# Mutating a nanobody against a DUF6894 domain-containing protein

The target is a DUF6894 domain-containing protein from Rhizobiaceae.

Target sequence: MPRFFFHILTRTNIIRDEEGTDLTDLGAARSEAIKDARGMMSMAIREGRDLSHRHIEICDAVGTLLLKVAFSEAYEPGD

Starting nanobody, numbered sequentially like the target: QVQLVESGGGSVQAGGSLRLSCAASGSNFSILKLGWYRQAPGKQRELVAAISTSFYTNYADFVKGRFTISRDNAKNTVYLQMNSLKPEDTAVYYCKAIDYLLIDDDEDYDYWGQGTQVTVSS

Here is the predicted structure of the unmutated complex.
């Protein structure tokens, strides 16, 4: 099972994922990144903070960037 | 600030079992990524197991089915069940947490417990 690394890019920093997560494929990794972003943004709103400018970089074990997910992608346009 | 307190370490004979616990406070536990690391004397600290916010797990190769990481979000606690212990598992075991919500952009974002000793005798 491939291991994916979910690094979070803020305005001034990179929060590195040193452990990784074993997931079936990149689609599962994207879904996980979306769930993580939703969780973080939900809690941040309660504290009056806006994290929507953050991104998650999904990398493989050798550090190759596979996908970049904006936190703003975590909510769906509907209204 | 996240505070982490490990417990459950001790001495056992080879083939025995131990369950480590790590209680977390100072943040919302459900958004923490959690892990266990170990460090034997004269060796570098190494990843043992990690568990995501969505309960996905990964293990170091040396674990190979002997250890199980789990989390109980209602109790703000992460566990490491260690079975079939070997003398080579003797180390200080550390709990690690990453708190993405409390991190300022220019400060460290990972937190460590003080460690708990595990000693496995032949």
């Amino acid at each position: 099972m491939p291991r994916f690394f979910f690094h979070i890019l803020t305005r001034t920093n990179i929060i590195r994922d040193e452990e990784g997560t074993d997931l079936t494929d990149l689609g599962a990794a994207r879904s996980e990144a979306i769930k993580d972003a939703r969780g973080m943004m939900s809690m941040a709103i309660r504290e009056g903070r806006d994290l929507s400018h953050r991104h998650i970089e999904i990398c493989d074990a050798v550090g190759t960037l596979l996908l970049k997910v904006a936190f703003s992608e975590a909510y769906e346009p509907g209204d | 600030q996240v505070q982490l307190v490990e417990s459950g370490g001790g001495s056992v004979q080879a083939g025995g079992s131990l369950r480590l616990s790590c209680a977390a406070s100072g943040s919302n536990f459900s958004i923490l990524k959690l892990g266990w690391y170990r460090q034997a004397p004269g060796k570098q600290r190494e990843l043992v197991a990690a568990i995501s916010t969505s309960f996905y797990t990964n293990y170091a190769d040396f674990v190979k089915g002997r250890f199980t990481i789990s989390r109980d979000n209602a109790k703000n606690t992460v566990y490491l069940q260690m079975n079939s212990l070997k003398p080579e598992d003797t180390a200080v075991y550390y709990c690690k947490a990453i708190d993405y919500l409390l991190i300022d952009d220019d400060e460290d974002y990972d937190y460590w417990g003080q460690g708990t000793q595990v000693t496995v005798s032949s």

All structures and binding outcomes here are predictions, with nothing measured in the lab.

## Trial 1: Ser54 to Asn and Ile103 to Pro

Ser54 to Asn in CDR2, with Ile103 to Pro in CDR3, sends computed binding up sharply, and the pair enters the parent sequence. Serine hydrogen-bonds to the target's Glu32, while asparagine's longer amide also reaches Asp36 on the same helix. Position 103 only grazes the target either way, although neighboring nanobody residue Asp104 gains contact with target Thr10. Proline may steady the loop, but either mutation could be responsible.

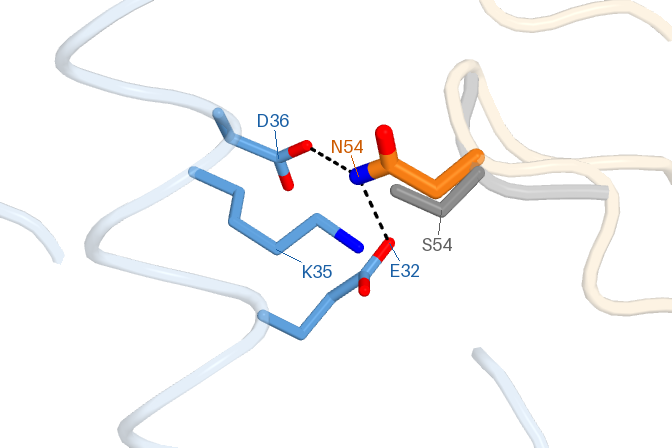
Ser54 to Asn near Glu32, Lys35 and Asp36, with the old side chain gray, the new one orange and target residues blue. These views use one predicted model apiece and draw its polar contacts as dashes; a bond that most other predictions lack is treated as absent in the text.

## Trial 2: Ser52 to Thr

With Ser52 to Thr in CDR2, computed binding holds level, so serine stays. Serine hardly meets the target's Thr21 and Glu32. Threonine's extra methyl group lets it rest against Thr21, apparently for little benefit.

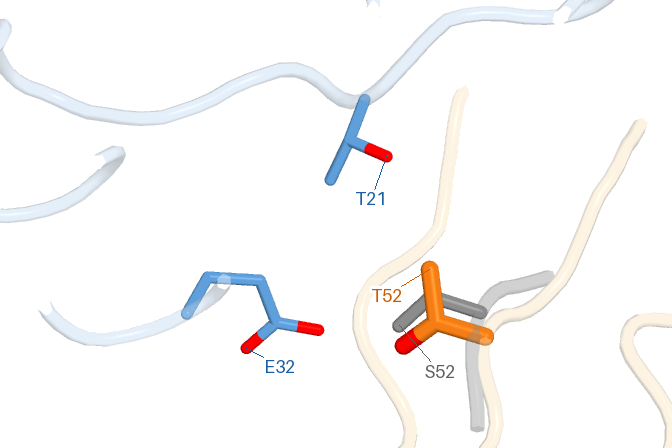
Ser52 to Thr beside target Thr21 and Glu32.

## Trial 3: Leu102 to Phe

Leu102 to Phe in CDR3 brings computed binding down and is discarded. Both residues hydrogen-bond through their backbone to target Arg49 and Arg54. The ring adds contact with target Ile15, but the nanobody's Asp104 loses its backbone bond to target Asn13, suggesting that the bulk disturbs the loop.

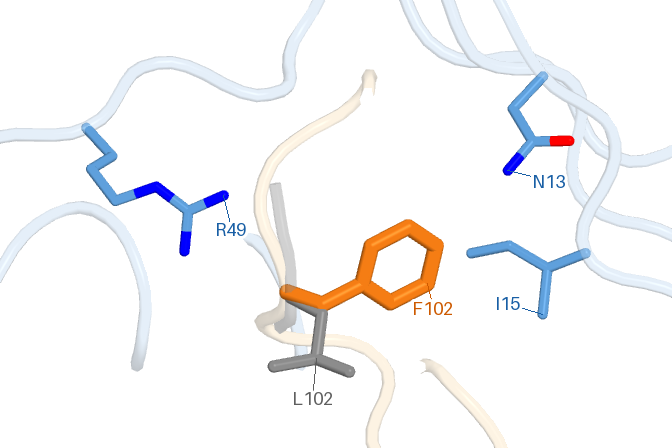
Leu102 to Phe with target Asn13, Ile15 and Arg49.

## Trial 4: Asn28 to Ser

Changing Asn28 to Ser in CDR1 leaves computed binding about the same, and the parent sequence stands. Either side chain lies against the target's Met43, so that contact does not seem to need the amide.

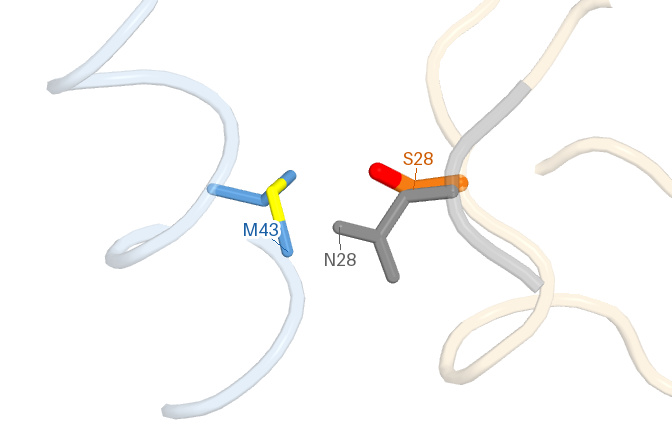
Asn28 to Ser next to target Met43.

## Trial 5: Asn58 to Ser and Asp106 to Ala

Computed binding goes up with Asn58 to Ser in CDR2 and Asp106 to Ala in CDR3, and both are carried forward. Serine keeps asparagine's contact with target Arg3 and its hydrogen bond to the Glu19 backbone, gives up contact with Asp22, and adds a bond to the Gly20 backbone. The nanobody's Thr57 now pairs backbone to backbone with target Asp22, perhaps because the smaller neighbor lets the chains settle together.

Alanine at 106 preserves the backbone bond to target Asn13 while shedding a charge. Elsewhere, the nanobody's Ser52 and Tyr109 gain hydrogen bonds to target Glu32 and Asn13, respectively. The two mutations' contributions cannot be separated.

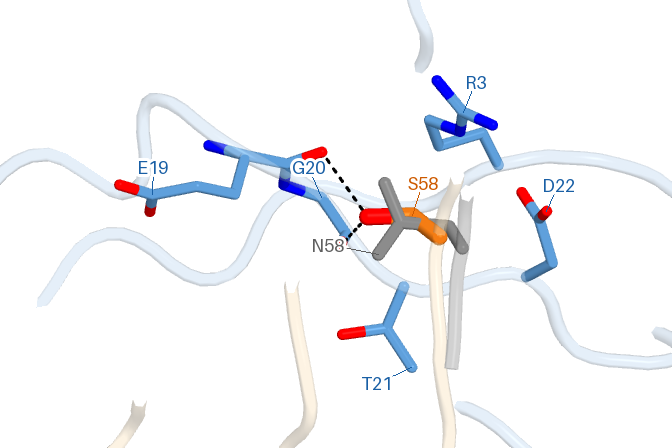
Asn58 to Ser with target Arg3 and Glu19 through Asp22.

## Trial 6: Ser58 to Asp and Tyr109 to Ala

Pairing Ser58 to Asp with Tyr109 to Ala in CDR3 drives computed binding far down, and neither is kept. Aspartate loses serine's bonds to the target backbone and puts negative charge near target Asp22, whose pairing with the nanobody's Thr57 disappears. Alanine still touches target Ile15 but cannot make tyrosine's hydrogen bond to Asn13. Both changes plausibly hurt.

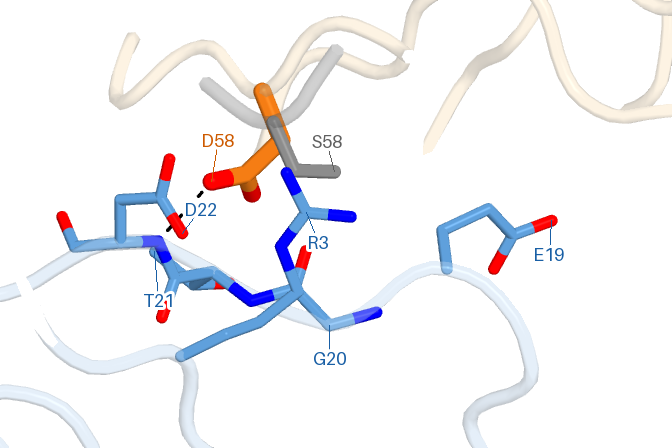
Ser58 to Asp with target Arg3 and Glu19 through Asp22.

## Trial 7: Pro103 to Ile and Ala106 to Asp

Pro103 to Ile and Ala106 to Asp restore two starting residues, and computed binding drops steeply, leaving the parent sequence unchanged. Position 103 remains at the fringe, while 106 loses its backbone bond to target Asn13. The nanobody's Asp104 and Tyr109 also lose bonds to Asn13, and Asp104 its backbone bond to target Thr10. This looks like a shift in CDR3's shape, which either mutation might cause.

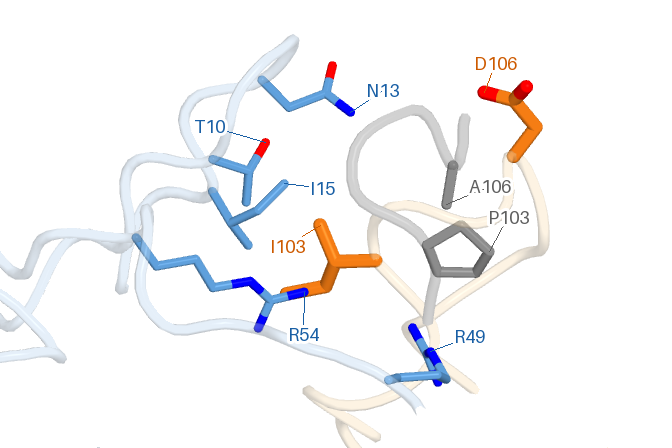
Pro103 to Ile and Ala106 to Asp with target Thr10, Asn13, Ile15, Arg49 and Arg54.

## Trial 8: Ser58 to Asp and Tyr100 to Phe

When Ser58 to Asp accompanies Tyr100 to Phe in CDR3, computed binding goes down heavily, so both are dropped. Phenylalanine keeps tyrosine's contacts with the target's hydrophobic Ile8, Ile15 and Met40, and its backbone bond to Arg54. Aspartate forms a salt bridge with target Arg3, but again sits near Asp22 and loses serine's hydrogen bonds. Asp58 is common to two large declines, making it the likelier cause, though it is never tested alone.

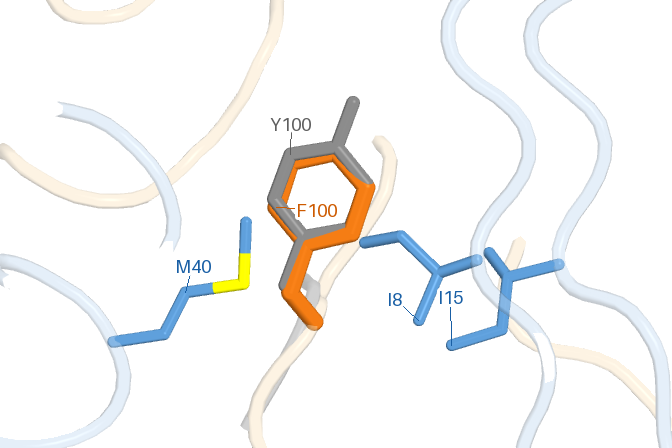
Tyr100 to Phe among target Ile8, Ile15 and Met40.

## Trial 9: Pro103 to Gly

Pro103 to Gly makes no real difference to computed binding, and proline remains. Both only brush the target's Arg49 and Arg54. Since flexible glycine does about as well, proline's rigidity seems unnecessary. Both may simply suit the loop better than branched isoleucine.

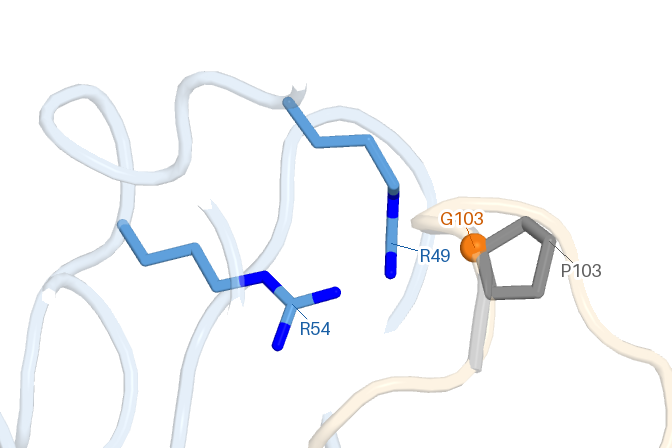
Pro103 to Gly near target Arg49 and Arg54.

## Trial 10: Ile98 to Arg

Ile98 to Arg in CDR3 raises computed binding and joins the parent sequence. Isoleucine scarcely reaches the target's Ile15 and Glu19. Arginine lies along Ile15, hydrogen-bonds to the Arg16 backbone and forms salt bridges with Asp17 and Glu19. A long chain with a positive tip seems well matched to a stretch that runs from hydrophobic to acidic.

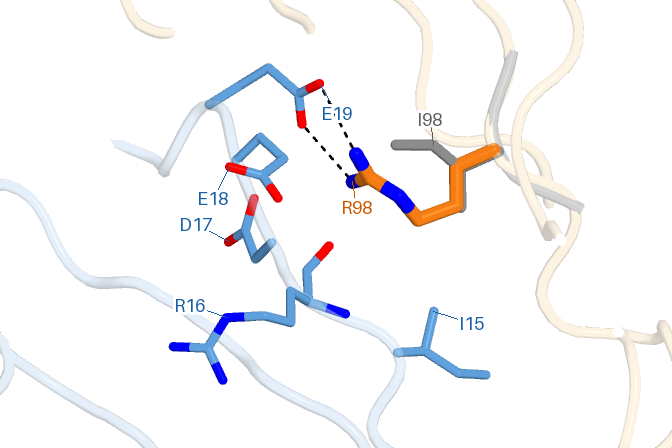
Ile98 to Arg along target Ile15 through Glu19.

## Trial 11: Ala50 to Glu

Computed binding falls a long way with Ala50 to Glu in CDR2, so alanine is retained. It rests against target Glu19, and glutamate in its place brings negative charge close to both Glu19 and Asp17. The nanobody's Lys33 also loses its hydrogen bonds to target Gly20 and Thr21. Repulsion is the likely cause, perhaps compounded by crowding.

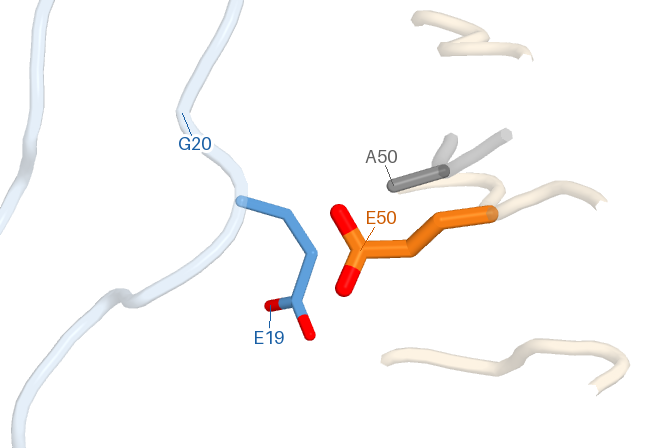
Ala50 to Glu beside target Glu19 and Gly20.

## Trial 12: Asp105 to Asn

After Asp105 to Asn in CDR3, computed binding is essentially unchanged, and the mutation is not adopted. Both residues only skim target Thr12 and Asn13, so the charge here appears to matter little.

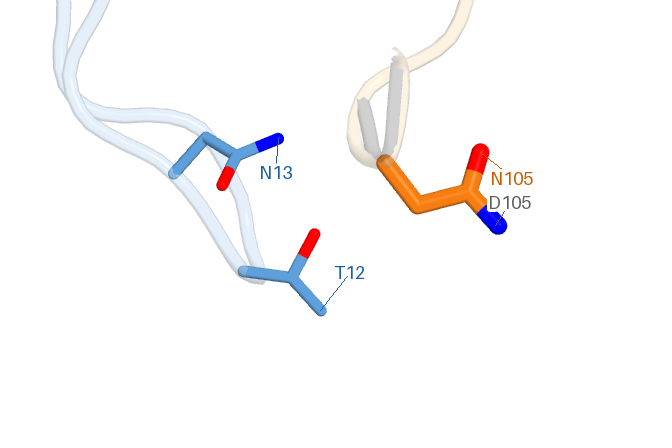
Asp105 to Asn near target Thr12 and Asn13.

## Trial 13: Asp104 to Glu

Asp104 to Glu in CDR3 keeps computed binding roughly where it was, so aspartate stays. Aspartate makes hydrogen bonds along target Thr10 through Asn13 and to His53, plus salt bridges with Arg11 and Arg54. Glutamate loses His53 and the Arg11 salt bridge but still holds that loop and Arg54, which seems sufficient.

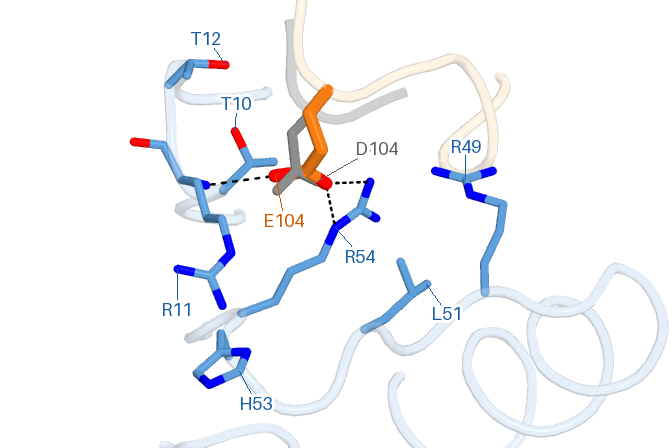
Asp104 to Glu with target Thr10, Arg11, Thr12, Arg49, Leu51, His53 and Arg54.

## Trial 14: Ser58 to Thr and Leu102 to Ala

Together, Ser58 to Thr and Leu102 to Ala have little effect on computed binding, and the parent sequence carries on. Threonine's hydrogen bonds shift from the target backbone at Glu19 and Gly20 to Gly20 through Asp22. Alanine keeps leucine's backbone bond to target Arg54 and adds one to Arg49. Unless opposing effects cancel, either small hydroxyl side chain serves at 58, and leucine's bulk is dispensable at 102.

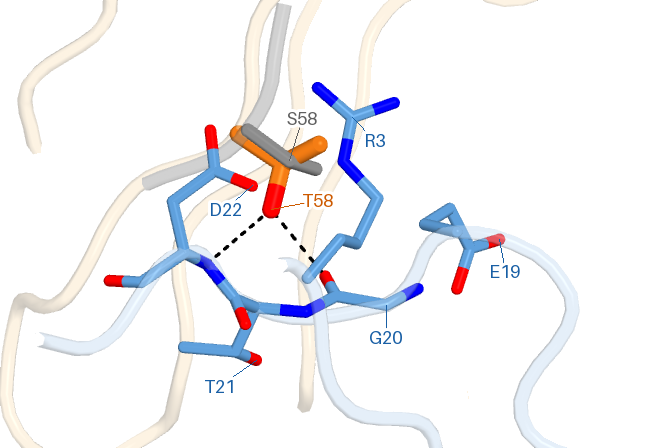
Ser58 to Thr with target Arg3 and Glu19 through Asp22.

## Trial 15: Ser30 to Ala

Ser30 to Ala in CDR1 hardly moves computed binding and is set aside. Serine has only a glancing contact with target Met43 and alanine no steady contact, so there is probably little to lose.

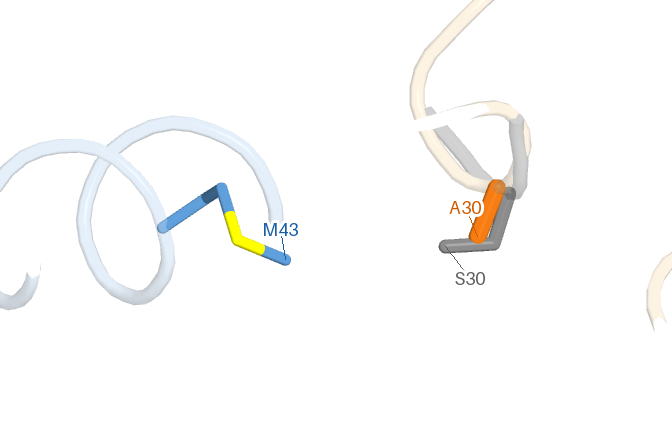
Ser30 to Ala near target Met43.

## Trial 16: Tyr59 to Ser and Arg98 to Lys

Tyr59 to Ser in CDR2 plus Arg98 to Lys gives similar computed binding, and neither is taken up. Position 59 bonds to target Arg3 through its backbone, which serine does too. Lysine keeps the contact with target Ile15 and the bond to the Arg16 backbone but loses the salt bridges. Those bridges may therefore matter less than reaching Ile15 and Arg16, though the paired mutation leaves this uncertain.

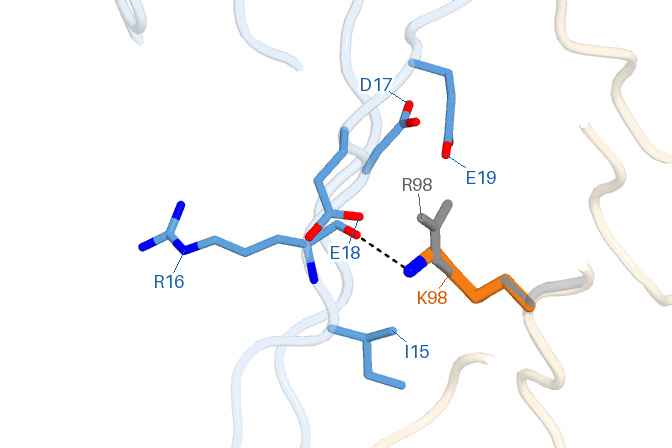
Arg98 to Lys along target Ile15 through Glu19.

## What the predictions favor

The best design comes from trial 10, with computed binding far above the start. It carries Ser54 to Asn, Asn58 to Ser, Ile98 to Arg, Ile103 to Pro and Asp106 to Ala.

Final nanobody: QVQLVESGGGSVQAGGSLRLSCAASGSNFSILKLGWYRQAPGKQRELVAAISTNFYTSYADFVKGRFTISRDNAKNTVYLQMNSLKPEDTAVYYCKARDYLLPDDAEDYDYWGQGTQVTVSS

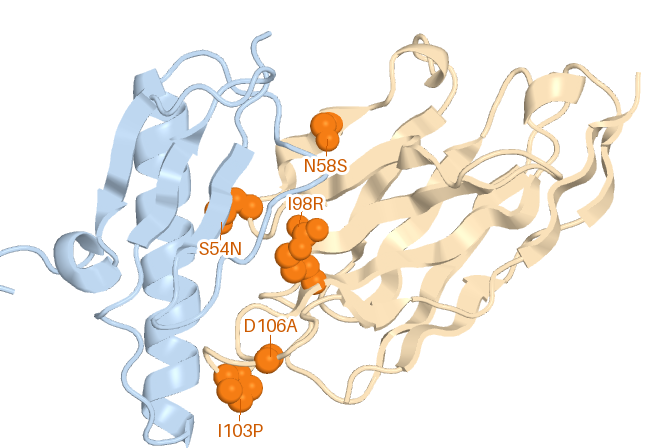
The final complex, with the target pale blue, the nanobody pale orange and side chains that differ from the start as orange spheres.

Around the target's acidic Asp17 and Glu19, the predictions favor a long, positive side chain at nanobody position 98 and a small, neutral one at 50. The nanobody's Lys33, Tyr37 and Lys96 also engage this patch, although none is varied. In CDR2, the favored design has hydrogen-bond donors at 52 to 54 facing target Glu32 and Asp36, and serine or threonine at 58 against the target backbone.

In CDR3, the modelled interface rests on an aromatic ring at 100 and leucine at 101 covering the hydrophobic surface around target Met40, with either acidic residue at 104 linking the target's Thr10 loop to Arg54. Proline or glycine suits 103, alongside alanine at 106 and tyrosine at 109. Positions 28, 30, 59 and 105 tolerate the substitutions tried.

The predictions argue against negative charge at 50 and probably 58, a bulky ring at 102, and restoring Ile103 and Asp106 together.